Biochemist: The target is a DUF3263 domain-containing protein from Gordonia: MTNALHDTRNDVAREMARYLEQWAPFGGGDDEIFTTFGVSPSVFYSRLVHSLRVDPSLVVAHDVDKLIAYCVRKAGIAADAHAR
The starting nanobody, numbered sequentially: QVQLVESGGGSVQAGGSLRLSCAASGSTSSIDYMGWFRQAPGKEREGVAALYTGDGSTYYANSVKGRFTVSLDNAKNTVYLQMNSLKPEDTALYYCAAHVDTDSGGYDDPDNVYWGQGTQVTVSA

Co-folded model of the target and the binder:
């Protein structure tokens, strides 16, 4: 384990994933992203795509592929070669 | 189809408690998330609490953590919101919502979400 900043970043990715997992099915959550996490929605979703692909366990027993596809769409990311 | 009926709203003084109920009926076996949302006059609707029916995991807006508790009675298809230590800022129309999991549509397809008509909560100073 490196230092506390690494642990904090992993915790933030988990918090981002849990935040989205609860609100996105209802079409909500974008309005509070900046006040909650300090980043724009596009940055939030882009980081979450990467984090979920690296560590799918950030979500709790849900369809992670469906959530990743949602995040790709929300970020406006051009297709990831692996996603196609 | 899913129908949602909220109850339990009302007026209380700051520091008081209320318990909201939301009874789901119809094709309820496909519900994967249930939640509570609220909208105050002049503000956008915001999420309050949500529950994943698969394992009972819960999530709360930061403004209500430690004061509100969401729970589910599977036998009654009823989700509850216990609201303690209420503040005037909690004044809003509270909506119950249910998301159904389908093979069609994206994660946030609005056709997969059902809403109640809302129940008013008013907290006076």
């Amino acid at each position: 384990m490196t230092n506390a900043l690494h642990d904090t970043r992993n915790d933030v990715a988990r918090e981002m994933a849990r935040y989205l997992e609860q609100w996105a099915p209802f079409g909500g959550g974008d309005d509070e992203i900046f006040t909650t996490f300090g980043v724009s929605p596009s940055v939030f979703y882009s980081r979450l795509v990467h984090s979920l692909r690296v560590d799918p366990s950030l979500v709790v027993a849900h369809d992670v592929d469906k959530l990743i596809a949602y995040c790709v769409r929300k970020a406006g990311i051009a297709a990831d070669a692996h996603a196609r | 189809q899913v129908q949602l009926v909220e109850s339990g709203g009302g007026s209380v003084q700051a520091g008081g408690s209320l318990r909201l109920s939301c009874a789901a009926s119809g094709s309820t076996s496909s519900i994967d998330y249930m939640g509570w949302f609220r909208q105050a006059p002049g503000k956008e609707r915001e999420g309050v609490a949500a529950l994943y029916t698969g394992d009972g995991s819960t999530y709360y807006a930061n403004s209500v953590k430690g004061r509100f508790t969401v729970s589910l009675d599977n036998a009654k298809n009823t989700v509850y919101l216990q609201m303690n230590s209420l503040k005037p800022e909690d004044t809003a129309l509270y909506y119950c919502a249910a998301h159904v999991d389908t093979d069609s549509g994206g994660y946030d397809d609005p056709d997969n979400v059902y809403w109640g008509q809302g129940t008013q909560v008013t907290v006076s100073a």
Where do they meet?

Structural biologist: The structures and binding effects here are all computed, not measured. The site is largely helical. The binder's CDR1 and CDR2 lie along target residues R18 to F26, while CDR3 covers A24 to F26 and reaches K66, L67, Y70 and R73.

Biochemist: How would the first trial, G35P+Y59R, fare against the starting design?

Structural biologist: Likely worse. Binder G35 grazes target F26, and Y59 in CDR2 lies against target R18, Y19, Q22 and W23. The variant cannot be placed reliably. Proline may strain the backbone, or arginine repel R18.

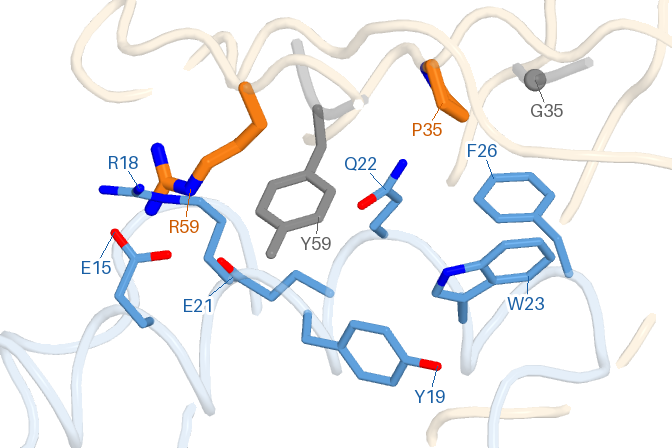
G35P+Y59R near target R18, W23 and F26, with old side chains gray, new ones orange and target residues blue. Throughout, dashed lines are the polar contacts of just the one model drawn; only those that persist from model to model count as bonds in the text.

Biochemist: Does Y33F+D55E+A98G make the association less stable?

Structural biologist: Yes, it is predicted to. Y33 in CDR1 contacts target E21, P25 and F26 and hydrogen-bonds to target H62, which phenylalanine's side chain cannot do. The other positions are peripheral, but with no dependable model the cause stays open.

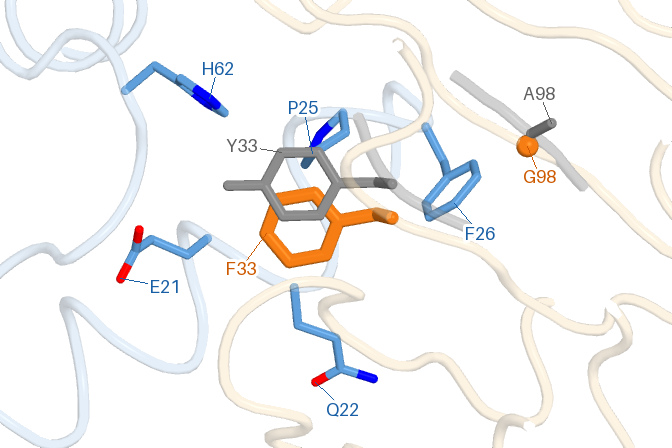
Y33F and A98G near target P25, F26 and H62.

Biochemist: Does Y59M make the binder stickier?

Structural biologist: Yes, predicted stickier, so it becomes the best design so far. Methionine keeps tyrosine's neighbours, and binder S57 gains a hydrogen bond to target Q22. A slimmer, flexible side chain may let CDR2 settle better.

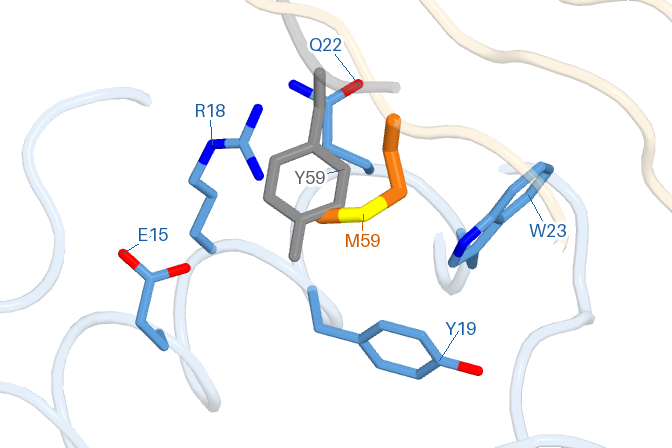
Y59M beside target R18, Y19, Q22 and W23.

Biochemist: Good or bad for binding: T58P+M59Y+N112G?

Structural biologist: Predicted bad. Proline removes binder T58's backbone hydrogen bond to target R18, and S57's bond to target Q22 disappears, despite new CDR3 contacts. Tyrosine keeps methionine's partners, while position 112 stays clear of the target.

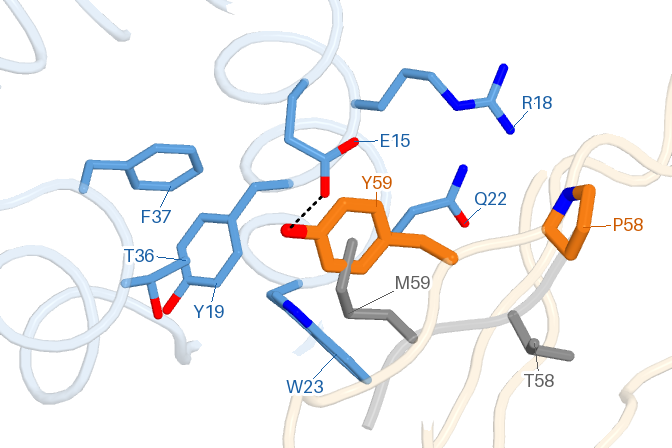
T58P and M59Y near target R18, Q22 and W23.

Biochemist: How would G35D compare with the best design so far?

Structural biologist: Likely worse, with an uncertain binding position. Glycine sits at the edge of target F26, where aspartate would plausibly crowd the ring and bury a charge.

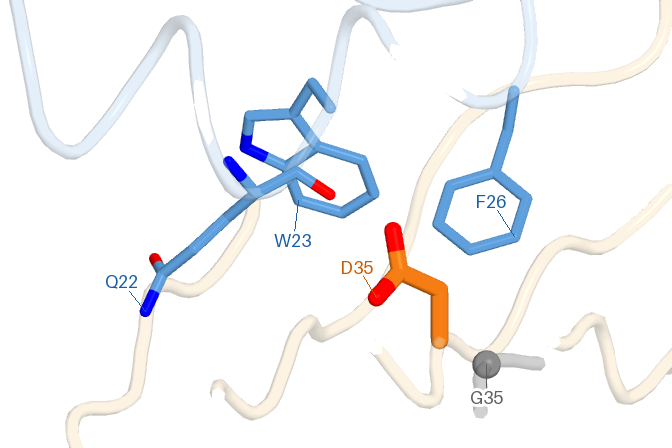
G35D near target W23 and F26.

Biochemist: Does Y33T+A50G+A97V destabilize the complex?

Structural biologist: Yes, in the prediction, and no clear arrangement emerges. The first two shrink side chains that lie against target Q22, while valine adds bulk against target F26. Any could spoil the fit.

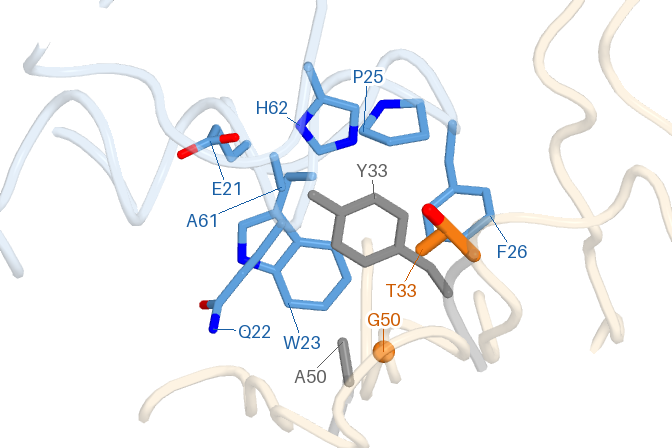
Y33T and A50G near target Q22, W23 and F26.

Biochemist: Is the binder stickier with A97V+Y107G?

Structural biologist: No, predicted far less sticky. Y107 in CDR3 spans target A24, P25, H62, K66, L67 and Y70. Glycine would leave that surface uncovered, though the model is unreliable and A97V may contribute.

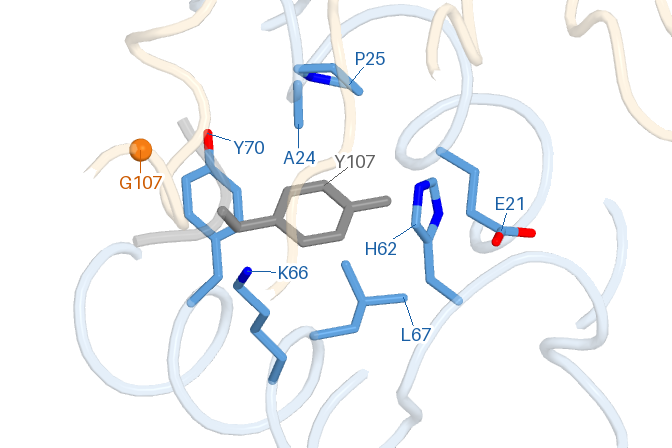
Y107G laid onto the earlier design's pose, near target P25, K66 and Y70.

Biochemist: Is Y33D+G35V good or bad?

Structural biologist: Very bad, by prediction, and the placement is doubtful. Aspartate replaces a ring with negative charge near target E21, while valine may crowd target F26.

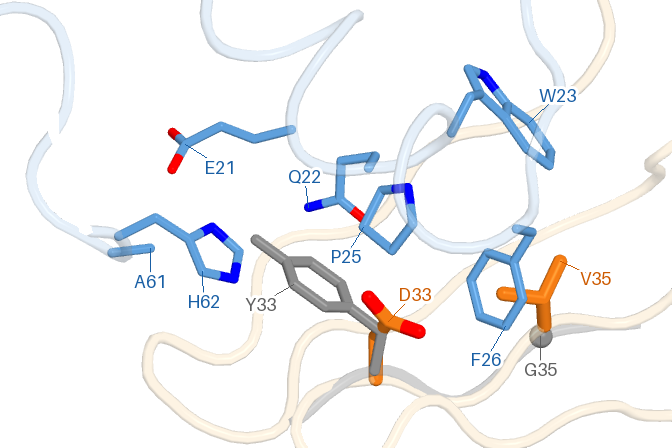
Y33D+G35V laid onto the earlier design's pose, near target E21 and F26.

Biochemist: How would the binder fare with A50S+D101Y?

Structural biologist: Likely better, and both carry forward. Serine in CDR2 keeps alanine's packing against target Q22 and W23 and adds hydrogen bonds to Q22's side chain and backbone. Y101 meets target H62, where aspartate had no lasting contact in the best design so far. Either could be responsible.

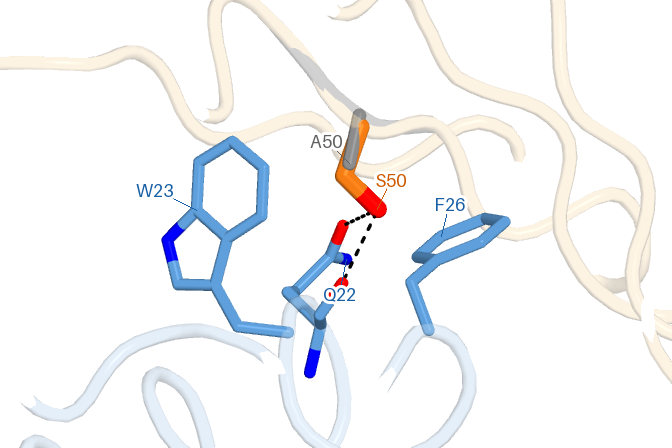
A50S beside target Q22 and W23.

Biochemist: Does S57N+D103E+G105F make the association less stable?

Structural biologist: No, it is computed to be more stable, making this the best design so far. N57 still hydrogen-bonds to target Q22 and now leans on R18. E103 and F105 retain backbone bonds to target K66, and F105's ring adds packing there, plausibly along the lysine's hydrocarbon stem. Binder D108 gains a backbone bond to target A24, while T102 loses its bond to K66. The credit can't be divided.

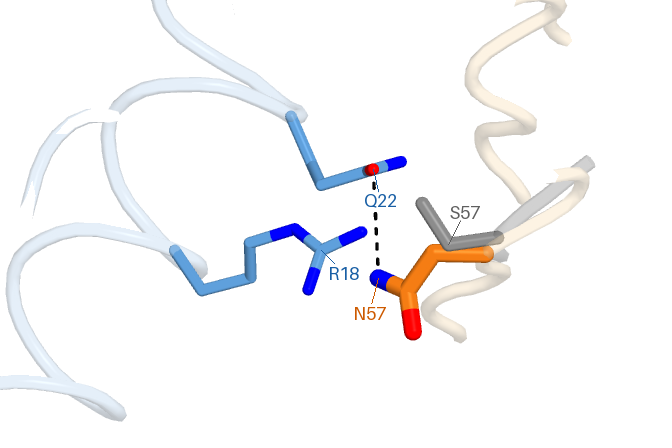
S57N beside target R18 and Q22.

Biochemist: Does D55V+Y107W+D108S make it stickier?

Structural biologist: No, predicted less sticky. W107 reaches target H62 but loses Y70. S108 gives up aspartate's salt bridge to target R73 and the backbone bond to A24, and V55 loses a faint contact with target V60. The CDR3 losses seem the likelier cause.

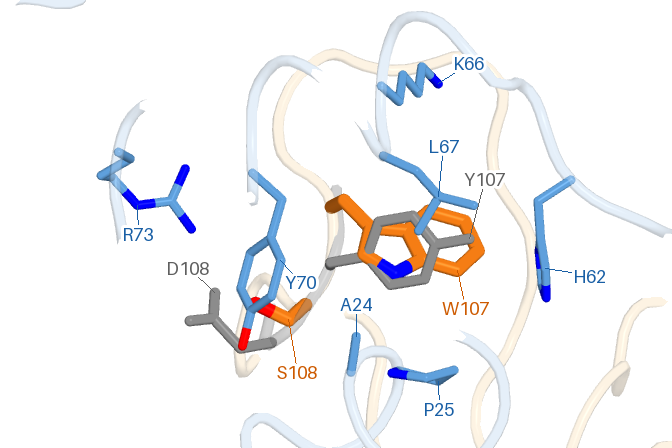
Y107W and D108S near target A24, Y70 and R73.

Biochemist: Good or bad: M59Y alone?

Structural biologist: Predicted very bad. Tyrosine touches the same residues, but binder S50 and N57 each give up hydrogen bonding to target Q22, and binder E46 nears the like-charged target E32. The rigid ring may displace its neighbours.

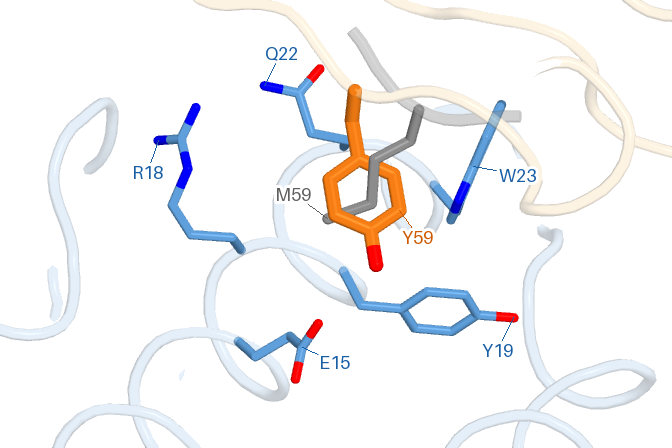
M59Y beside target R18, Y19, Q22 and W23.

Biochemist: Where would Y33M+S50N+L51D stand against the best design so far?

Structural biologist: Likely far worse. M33 keeps target Q22 and F26 but loses E21 and P25. N50 preserves much of serine's bonding to Q22, while D51 loses a slight contact there and puts charge at a probably inward-facing position. No single culprit is established.

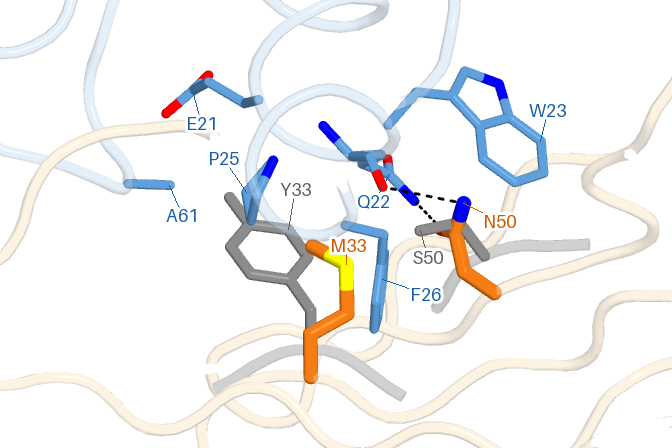
Y33M and S50N near target Q22, P25 and F26.

Biochemist: Does Y33W+L51I+E103K weaken the association?

Structural biologist: Yes, the predicted loss is large. W33 keeps tyrosine's partners, and K103 keeps the backbone bond to target K66, though it brings like charge nearby. I51 no longer brushes target Q22, and binder D108's bond to target A24 goes. These modest changes don't explain so large a drop.

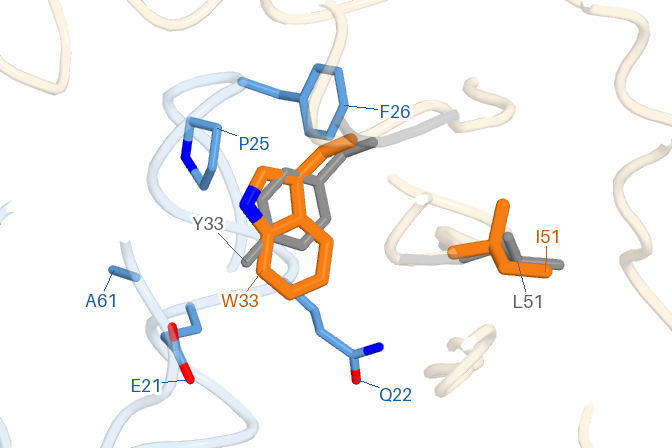
Y33W and L51I near target Q22, P25 and F26.

Biochemist: Would S50L be stickier?

Structural biologist: No, predicted much less sticky. Leucine extends its packing to target F26 but forfeits all of serine's hydrogen bonding to target Q22. Extra hydrophobic contact apparently cannot compensate.

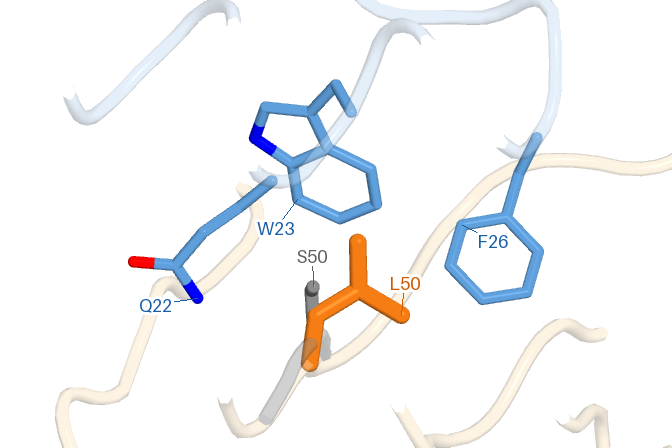
S50L beside target Q22, W23 and F26.

Biochemist: Good or bad for binding: S50Y?

Structural biologist: Predicted very bad, with no trustworthy binding geometry. Tyrosine has a hydroxyl too, but its ring probably won't fit where serine nestles against target Q22 and W23.

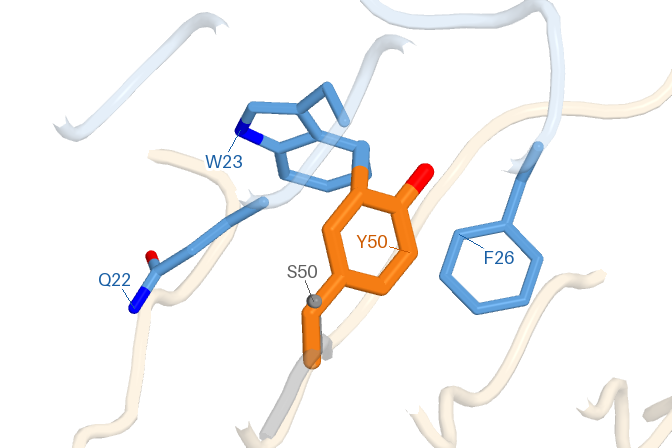
S50Y near target Q22, W23 and F26.

Biochemist: How would Y107F fare?

Structural biologist: Likely worse. The ring still covers target A24, P25, L67 and Y70, but contact with K66 goes, as does binder D108's bond to A24. The hydroxyl may help position this loop.

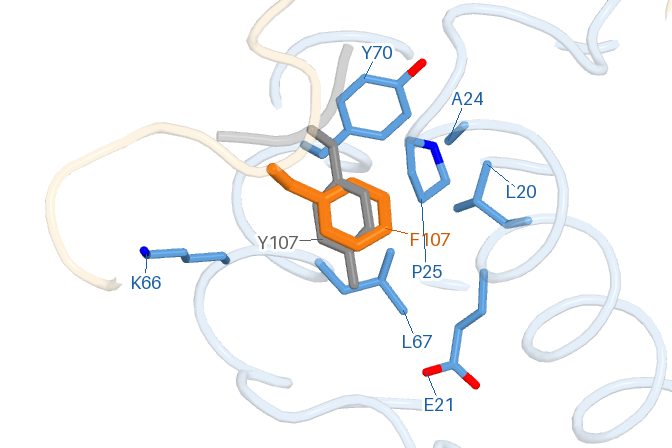
Y107F among target P25, K66, L67 and Y70.

Biochemist: Does Y52L+Y107H make the complex less stable?

Structural biologist: Yes, much less in the prediction. Y52 in CDR2 rests on target V60 and A61, whereas leucine only skims Q22 and A61. H107 has no lasting target contact, suggesting that a smaller, more polar ring cannot hold CDR3 in place, though both mutations may matter.

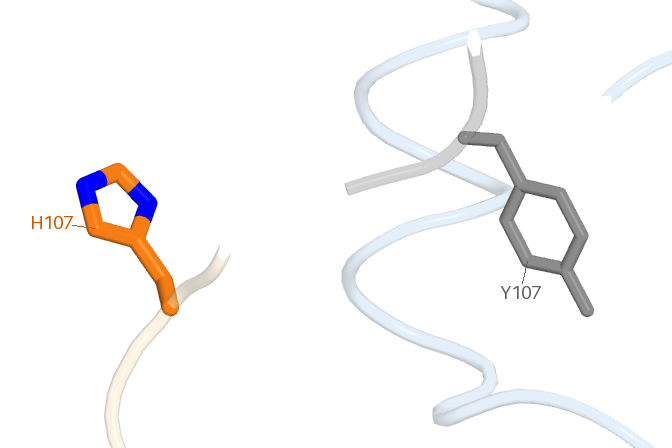
Y107H, with the old binder laid onto the new pose and no target residue close enough to draw.

Biochemist: Which design is best overall?

Structural biologist: The one carrying A50S+S57N+Y59M+D101Y+D103E+G105F: QVQLVESGGGSVQAGGSLRLSCAASGSTSSIDYMGWFRQAPGKEREGVASLYTGDGNTMYANSVKGRFTVSLDNAKNTVYLQMNSLKPEDTALYYCAAHVYTESFGYDDPDNVYWGQGTQVTVSA
It is predicted to bind far better than the starting design, with a moderately confident interface.

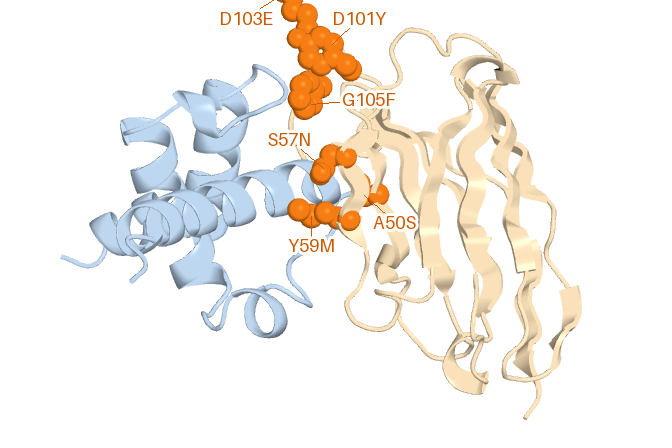
The final complex, target pale blue and binder pale orange, with side chains that differ from the start as orange spheres.

Biochemist: What does this target want from a binder?

Structural biologist: Around target Q22 and W23, the predictions favor small, polar S50, hydrogen-bonding N57 and flexible M59. Binder Y33, F37, A97, H99 and V113 gather around target F26, with G35 leaving room, and Y52 covers target V60 and A61. In CDR3, they favor tyrosine at 107 between target P25 and Y70, F105 against K66, and acidic D108 facing R73.

They disfavor bulk at binder position 50, tyrosine at 59, aspartate at 35 and even removing Y107's hydroxyl. Every variant replacing Y33 is also predicted to bind worse, though each carries other mutations, so the case for keeping it is less direct.